Side-chain swaps in a minibinder against the repressor YtrA

The starting design was a 67-residue helical minibinder that placed two helices against YtrA, an HTH-type transcriptional repressor from Bacillota. All structures and binding effects described here were computed, and none was measured.

Target sequence: MIVLDYSAKTPIFEQIKEQIIFLVQKGVFLPNVRLPSIRALAAQLGVNVNTVKHAYQVLEESDIIYSELGKGFFVAQNAADNKKVKGEALEVVRAAVSSALSMGVKKEELFNLIEALSENI

Starting binder sequence: SEAEEQLERMLEFLSELVEELIEAVREAIENGFNEESEREIRRLLQQLFFIPMLIIMEIEEIIRESQ

Predicted structure:
């Protein structure tokens, strides 16, 4: 019962990456917890092993997970407060805010939007 | 055990997602199904499909450890 959105514009490996980051952010995957093996997760999801491997490689490059030889992959100590992930998210926001300002959105309207979104934590 | 603690966290999170989905659907019925409510429900459903796979894998690991 796996649902990866094969019709979505987002590549499958990116969806796997986003789901793992989400579970780390929610405290489901705590620091130093062992993740499923690449082979086991690929089998469960019904996807190519190289797709999961790619997702894990990107997560490791971003310091969300780390590997230990012969033991597998583990959640990094500061994965939930990861500066690379946070920085990438803020760059997306910066681009969107710049665009909105140039289209006439006012600073006060942006503050109201942020406040409304923050109430849905 | 660590595996049992991990399973408990996954089950608690799954329960929270189910409650959030029920509330989101209730609000859509009462206040109208719009683009915002559709987007929220889709997000919750996506999350609800990934977690059961991990739960199954964790249960299988616990069973293997007991053998």
């Amino acid at each position: 019962m796996i649902v990866l959105d094969y019709s979505a514009k987002t590549p499958i490996f990116e969806q796997i990456k986003e789901q793992i980051i989400f579970l780390v952010q929610k405290g489901v995957f705590l620091p130093n917890v062992r993740l499923p093996s690449i082979r086991a997760l690929a089998a469960q999801l019904g996807v190519n092993v190289n797709t999961v491997k790619h997702a894990y490689q990107v997560l490791e490059e971003s310091d969300i997970i780390y590997s230990e030889l012969g033991k597998g992959f583990f959640v990094a100590q500061n994965a939930a407060d990861n500066k690379k992930v946070k920085g990438e998210a803020l760059e997306v926001v910066r681009a969107a805010v710049s665009s909105a300002l140039s289209m006439g959105v006012k600073k006060e309207e942006l503050f109201n939007l942020i406040e409304a979104l923050s109430e849905n934590i | 055990s660590e595996a049992e603690e991990q399973l408990e966290r996954m089950l608690e999170f799954l329960s929270e997602l189910v409650e959030e989905l029920i509330e989101a659907v209730r609000e859509a019925i009462e206040n109208g199904f719009n683009e915002e409510s559709e987007r929220e429900i889709r997000r919750l459903l996506q999350q609800l499909f990934f977690i059961p796979m991990l739960i199954i894998m964790e249960i299988e690991e616990i069973i293997r450890e007991s053998q």

On the binder's first helix, Q6 and R9 hydrogen-bonded to the backbone of target V28 in a loop. Binder R9 also lay against target L30, M10 against target F29, and F13 against target F22, L23, K26 and V28.

On the second helix, binder Q47, F49, I51 and L54 met target F22, V3, L23 and F29, respectively, and F50 rested on target Q19, L23 and L45. Further along, binder M53 touched target Q44, M57 covered target P36, A40, L41 and Q44, and E61 formed a salt bridge with target R34. This design served as the first lead, and each round applied one or more swaps to the current lead, the best design up to that point.

Round 1 tested E40K on the second helix, and the variant was predicted to bind about as well as the current lead. Binder E40 had made no steady contact with the target. K40 hydrogen-bonded to target N120, and binder R43 gained a hydrogen bond to the backbone of that same residue. Such bonds near the end of a chain may be too exposed to water to add much. The lead was unchanged.

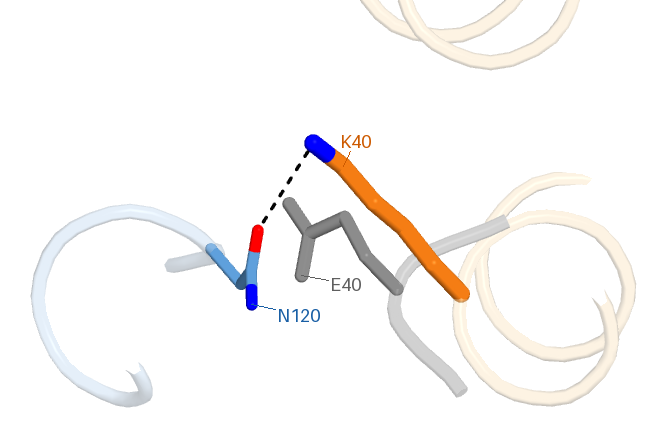
E40K beside target N120, with the old side chain in gray, the new one in orange and the target in blue. These views use one predicted model apiece and draw its polar contacts as dashes; the description keeps to bonds found in a majority of the models.

In round 2, following E61Q, predicted affinity stayed roughly level with the current lead. Glutamine kept the approximate size of glutamate but removed its charge, and the salt bridge to target R34 gave way to no steady contact. That ion pair therefore appeared to contribute little. The swap was not retained.

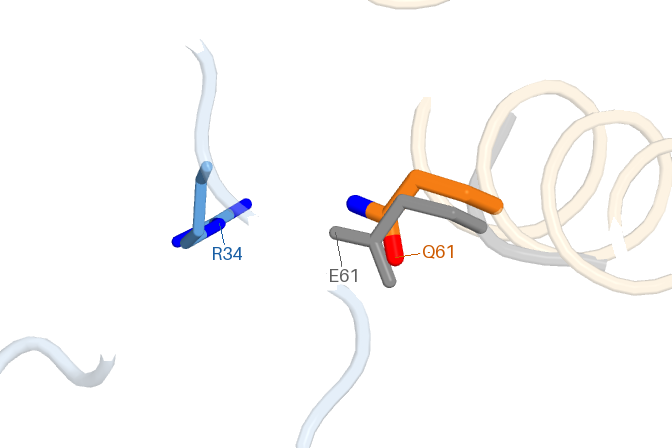
E61Q shown with target R34.

According to the structural model, M53V in round 3 increased binding to the target. Methionine had lain against target Q44, whereas valine reached both Q44 and L45. A short, branched side chain probably fitted more closely against this target helix, and it had less flexibility to lose on binding. The variant became the current lead.

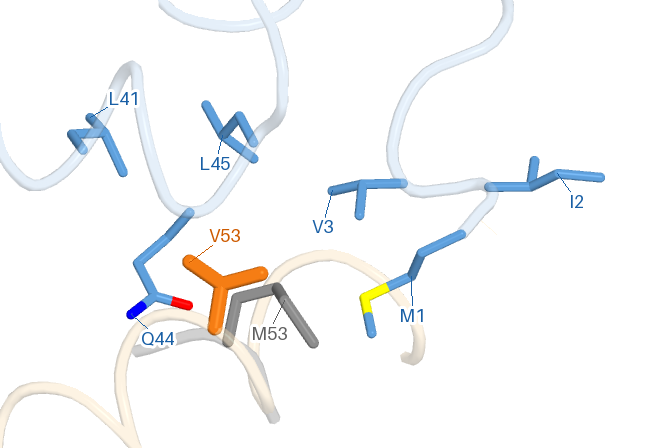
M53V among target M1, I2, V3, L41, Q44 and L45.

With R9W in round 4, the predicted interaction was severely undermined. Binder R9 had donated a hydrogen bond to the backbone of target V28 while lying against L30. The tryptophan variant could not be placed reliably on the target, so its contacts were unknown. A rigid ring system was plausibly a poor substitute for a flexible chain that offered both a greasy stem and a polar tip. R9 was kept.

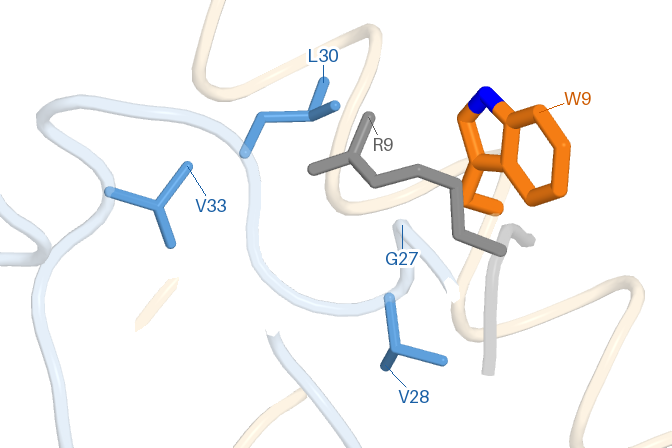
R9W near target G27, V28, L30 and V33.

Round 5 considered Q6W, which lowered predicted affinity relative to the current lead. Binder Q6 had hydrogen-bonded to the backbone of target V28 and touched F29. Again, no dependable bound arrangement emerged. Loss of the amide or added bulk beside the loop could have been responsible, and the swap was discarded.

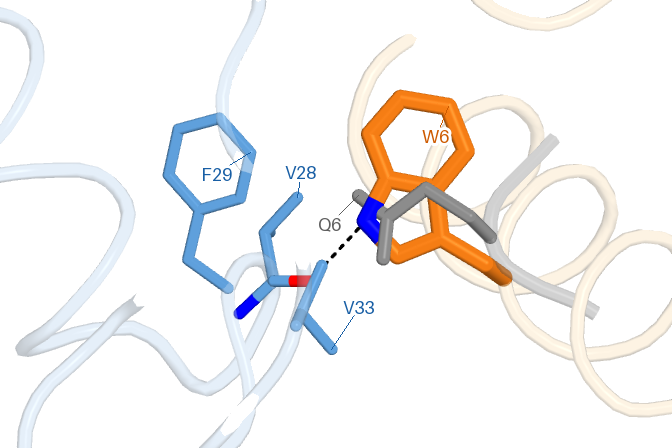
Q6W near target V28, F29 and V33.

According to the prediction, the F50Q variant of round 6 bound far worse than the current lead. Binder F50 had rested on target Q19, L23 and L45, and the position of the glutamine variant on the target was uncertain. A polar amide would be expected to pay for shedding water beside two leucines while filling less space than the ring. F50 stayed.

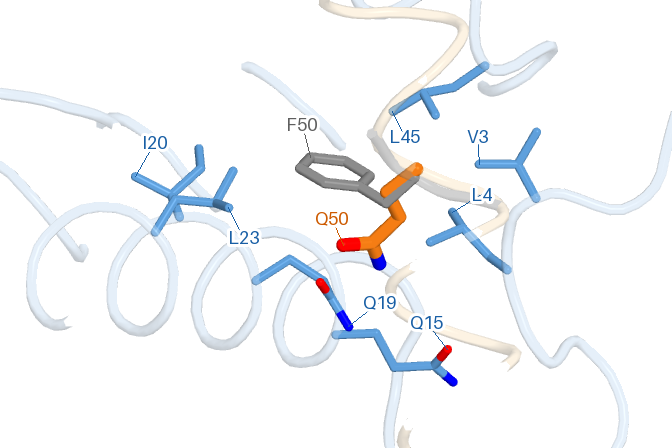
F50Q, with the variant laid onto the earlier design's pose, among target V3, L4, Q15, Q19, I20, L23 and L45.

In round 7, computed affinity increased following M57L. Leucine covered the same target residues as methionine, namely P36, A40, L41 and Q44, and the neighboring binder I56 gained contact with target Q44. With the partners of position 57 unchanged, the benefit may have come from a less flexible hydrophobic side chain or from the adjacent contact. The current lead now carried M53V/M57L.

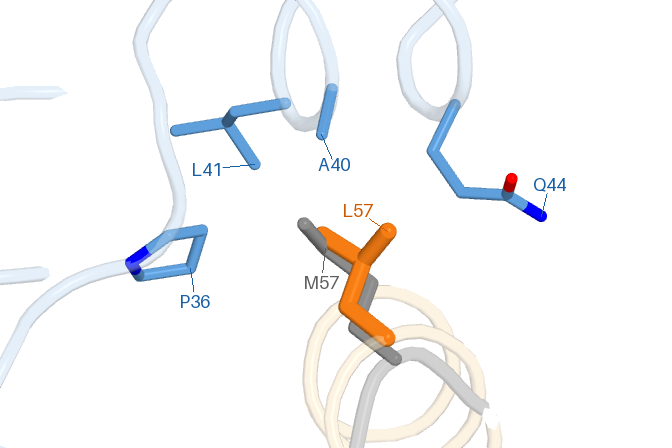
M57L against target P36, A40, L41 and Q44.

In the model for round 8, F50Y greatly decreased binding to the target. In the current lead, binder F50 touched target V3 as well as Q19, L23 and L45, but the tyrosine variant yielded no trustworthy placement. Tyrosine adds only a hydroxyl group, which suggested that this site lacked either room or a hydrogen-bonding partner for it. The swap was dropped.

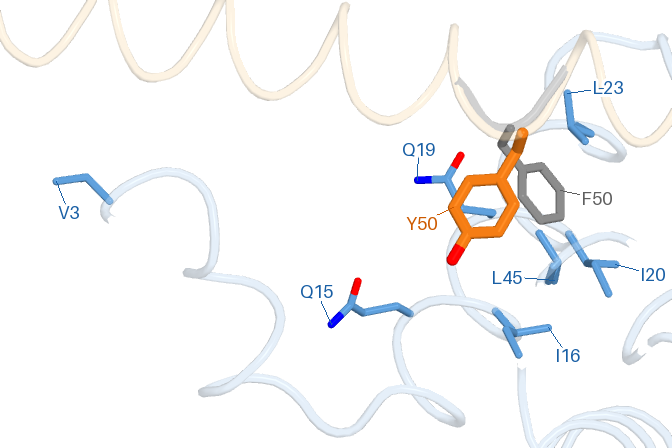
F50Y among target V3, Q15, I16, Q19, I20, L23 and L45.

With E40D in round 9, the predicted interaction was essentially undisturbed. Neither glutamate nor the shorter aspartate held a steady contact with the target. Together with round 1, this indicated that binder position 40 tolerated either charge. The current lead stood.

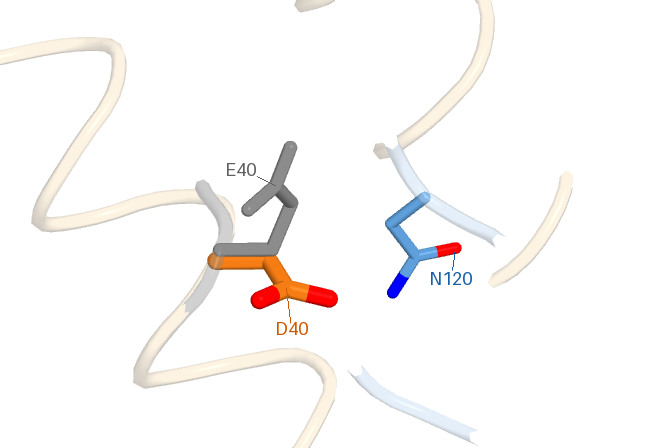
E40D shown with target N120.

Round 10 considered E40K/I56P, and the pair raised predicted affinity above that of the current lead. Position 40 had no steady target contact before or after. Binder I56 had lain against target Q44, which P56 only grazed, while the backbone of binder V53 gained a hydrogen bond to Q44. Binder F49 lost contact with target V3, and L57 with target L41.

Proline cannot donate the usual helical hydrogen bond, so it may have freed a nearby backbone carbonyl for the target's side chain. E40K alone had made little difference in an earlier background, but I56P was never tested alone, and the gain could be assigned only to the pair. Both swaps were carried forward.

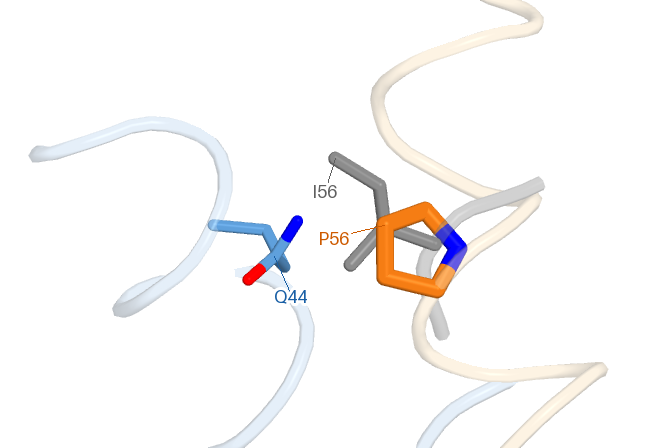
I56P beside target Q44.

The Q46L variant of round 11 was predicted to bind worse than the current lead. Binder Q46 had only brushed target I2, V3, D5, Q15 and Q19. Leucine settled against target I2, L4 and D5, and its backbone hydrogen-bonded to target Q19. Binder F49 gained contact with target M1, while F50 lost target V3. The contacts did not clearly explain the decline, although placing a nonpolar group beside charged D5 may have carried a cost. Q46 was kept.

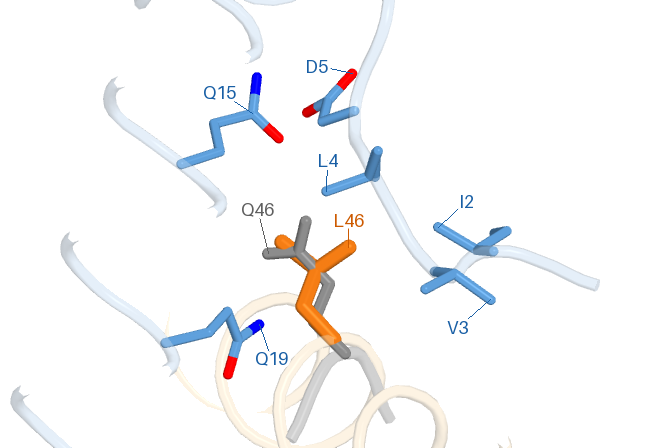
Q46L among target I2, V3, L4, D5, Q15 and Q19.

In round 12, predicted affinity decreased following F50L. Leucine retained target Q19, L23 and L45 but did not reach V3. Binder V53 also lost target V3, along with its backbone hydrogen bond to target Q44. New contacts from binder F49 to target L4 and Q19, and from binder L54 to target P36, evidently did not compensate. Leucine was less damaging than glutamine or tyrosine had been, consistent with a site that favored a nonpolar group of phenylalanine's size and shape. The lead was unchanged.

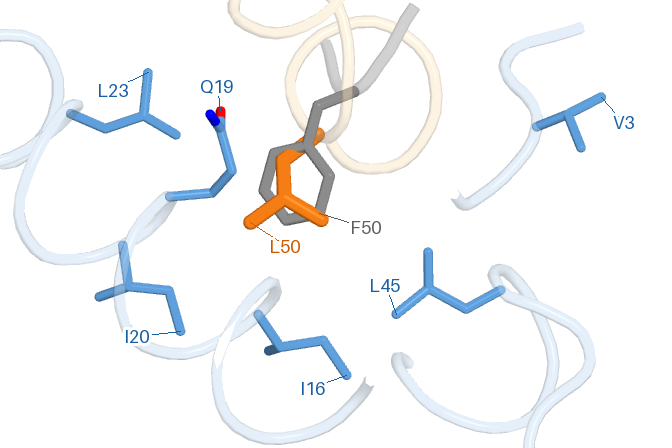
F50L among target V3, I16, Q19, I20, L23 and L45.

According to the structural model, F13L in round 13 increased binding to the target. Leucine kept target F22, K26 and V28 but gave up L23. Binder R9 gained a hydrogen bond to the backbone of target G27 and contact with V28, and binder L17 came to rest on target F22. Binder Q6 lost its hydrogen bond to target V28, M10 left target F29, and I51 left target L23. The smaller side chain may have let the first helix settle differently against the target helix and its adjoining loop. F13L joined the current lead.

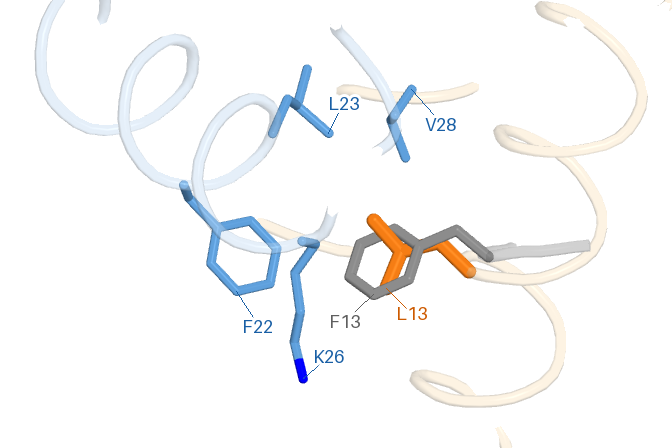
F13L against target F22, L23, K26 and V28.

With L13W/E16Q in round 14, the predicted interaction was strongly undermined. Tryptophan met the same target residues as leucine, F22, K26 and V28. Binder E16 had been in marginal contact with target K26, and Q16 had no steady partner. The bond from binder Q6 to target V28 and the contact of binder I51 with target L23 returned. However, binder R9 and Q46 lost hydrogen bonds to the backbone of target G27 and V3, respectively, and binder L17 left target F22.

This partly reversed the rearrangement of round 13, as might be expected from restoring bulk at position 13. Removing a negative charge near target K26 could also have mattered, and the two effects were not separated. Neither swap was retained.

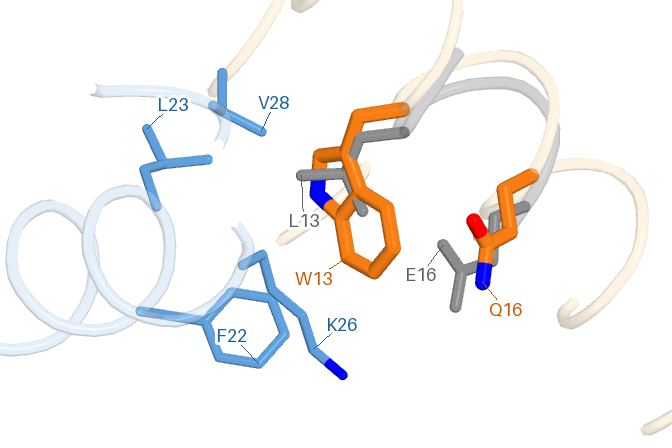
L13W/E16Q near target F22, L23, K26 and V28.

Round 15 considered Q46L in the newer background, where it lowered predicted affinity relative to the current lead. By this stage, binder Q46 hydrogen-bonded to target Q15 and to the backbone of target V3. Leucine could form neither bond and touched target L4 instead, while binder F49 lost target I2. Both tests of this swap were consistent with a site better suited to a polar side chain, and Q46 remained.

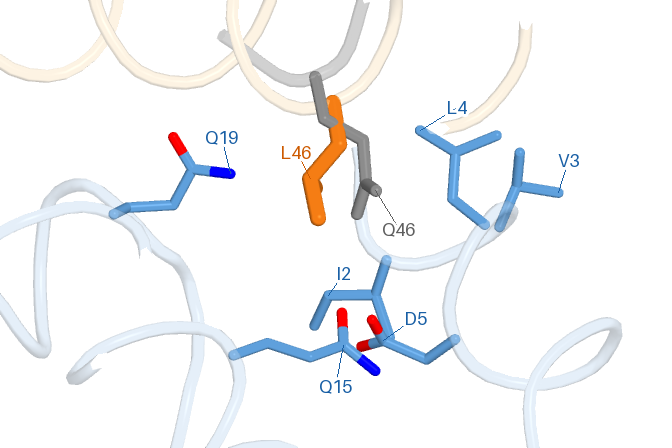
Q46L near target I2, V3, L4, D5, Q15 and Q19.

According to the prediction, the L17Y variant of round 16 bound far worse than the current lead. Tyrosine kept leucine's contact with target F22 and added K26, but on the other helix binder Q46 lost its hydrogen bond to the backbone of target V3. The larger ring may have shifted the binder as a whole, although the contacts only partly accounted for so large a decline. The swap was discarded.

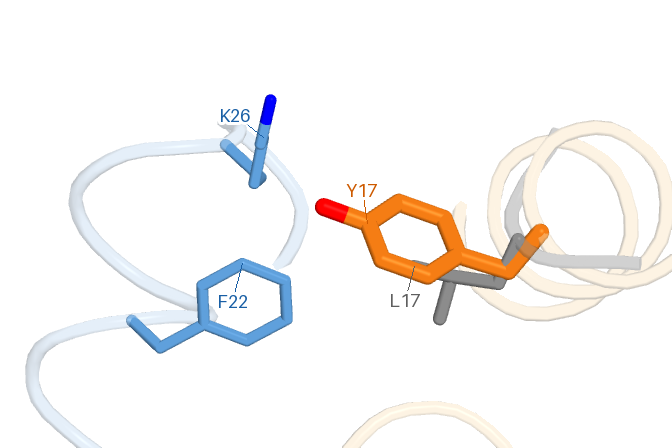
L17Y beside target F22 and K26.

The best design overall was that of round 13, which carried F13L/E40K/M53V/I56P/M57L. It was predicted to bind far better than the starting design, and its interface was modelled with confidence. That model also showed binder E36 and K40 against target N120, and a salt bridge between binder R42 and target D5.

Final binder sequence: SEAEEQLERMLELLSELVEELIEAVREAIENGFNEESERKIRRLLQQLFFIPVLIPLEIEEIIRESQ

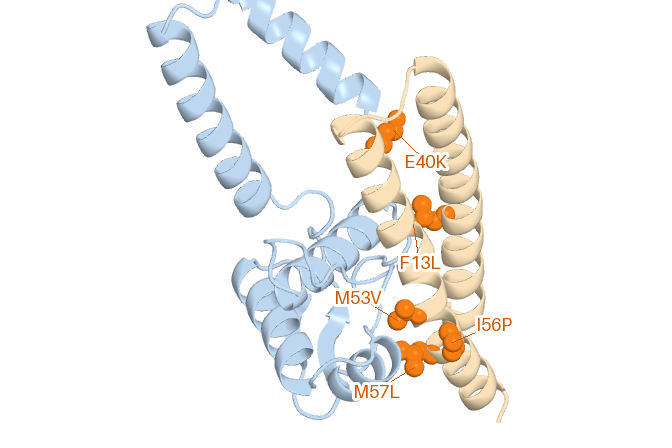
The whole final complex, with the target in pale blue, the binder in pale orange and the side chains that differ from the start as orange spheres.

For this target, the predictions favored a hydrophobic center anchored by phenylalanine at binder position 50, against target V3, Q19, L23 and L45. Around it they favored compact aliphatic side chains: valine at 53 against target Q44 and L45, leucine at 57 against target P36, A40 and Q44, and leucine at 13 and 17 against target F22. At the margins they favored polar residues, with binder R9 bonding to the backbone of target G27 and V28, Q46 bonding to target Q15 and the V3 backbone, and Q6 lying beside target F29. Proline at 56 was favored in combination with lysine at 40, whereas changing the charge at 40 or 61 alone mattered little.

The predictions disfavored glutamine, tyrosine or leucine at binder position 50 and leucine at 46. They also disfavored large aromatic rings along the first helix, at 6, 9 and 17 and probably at 13, where tryptophan was tested only together with E16Q.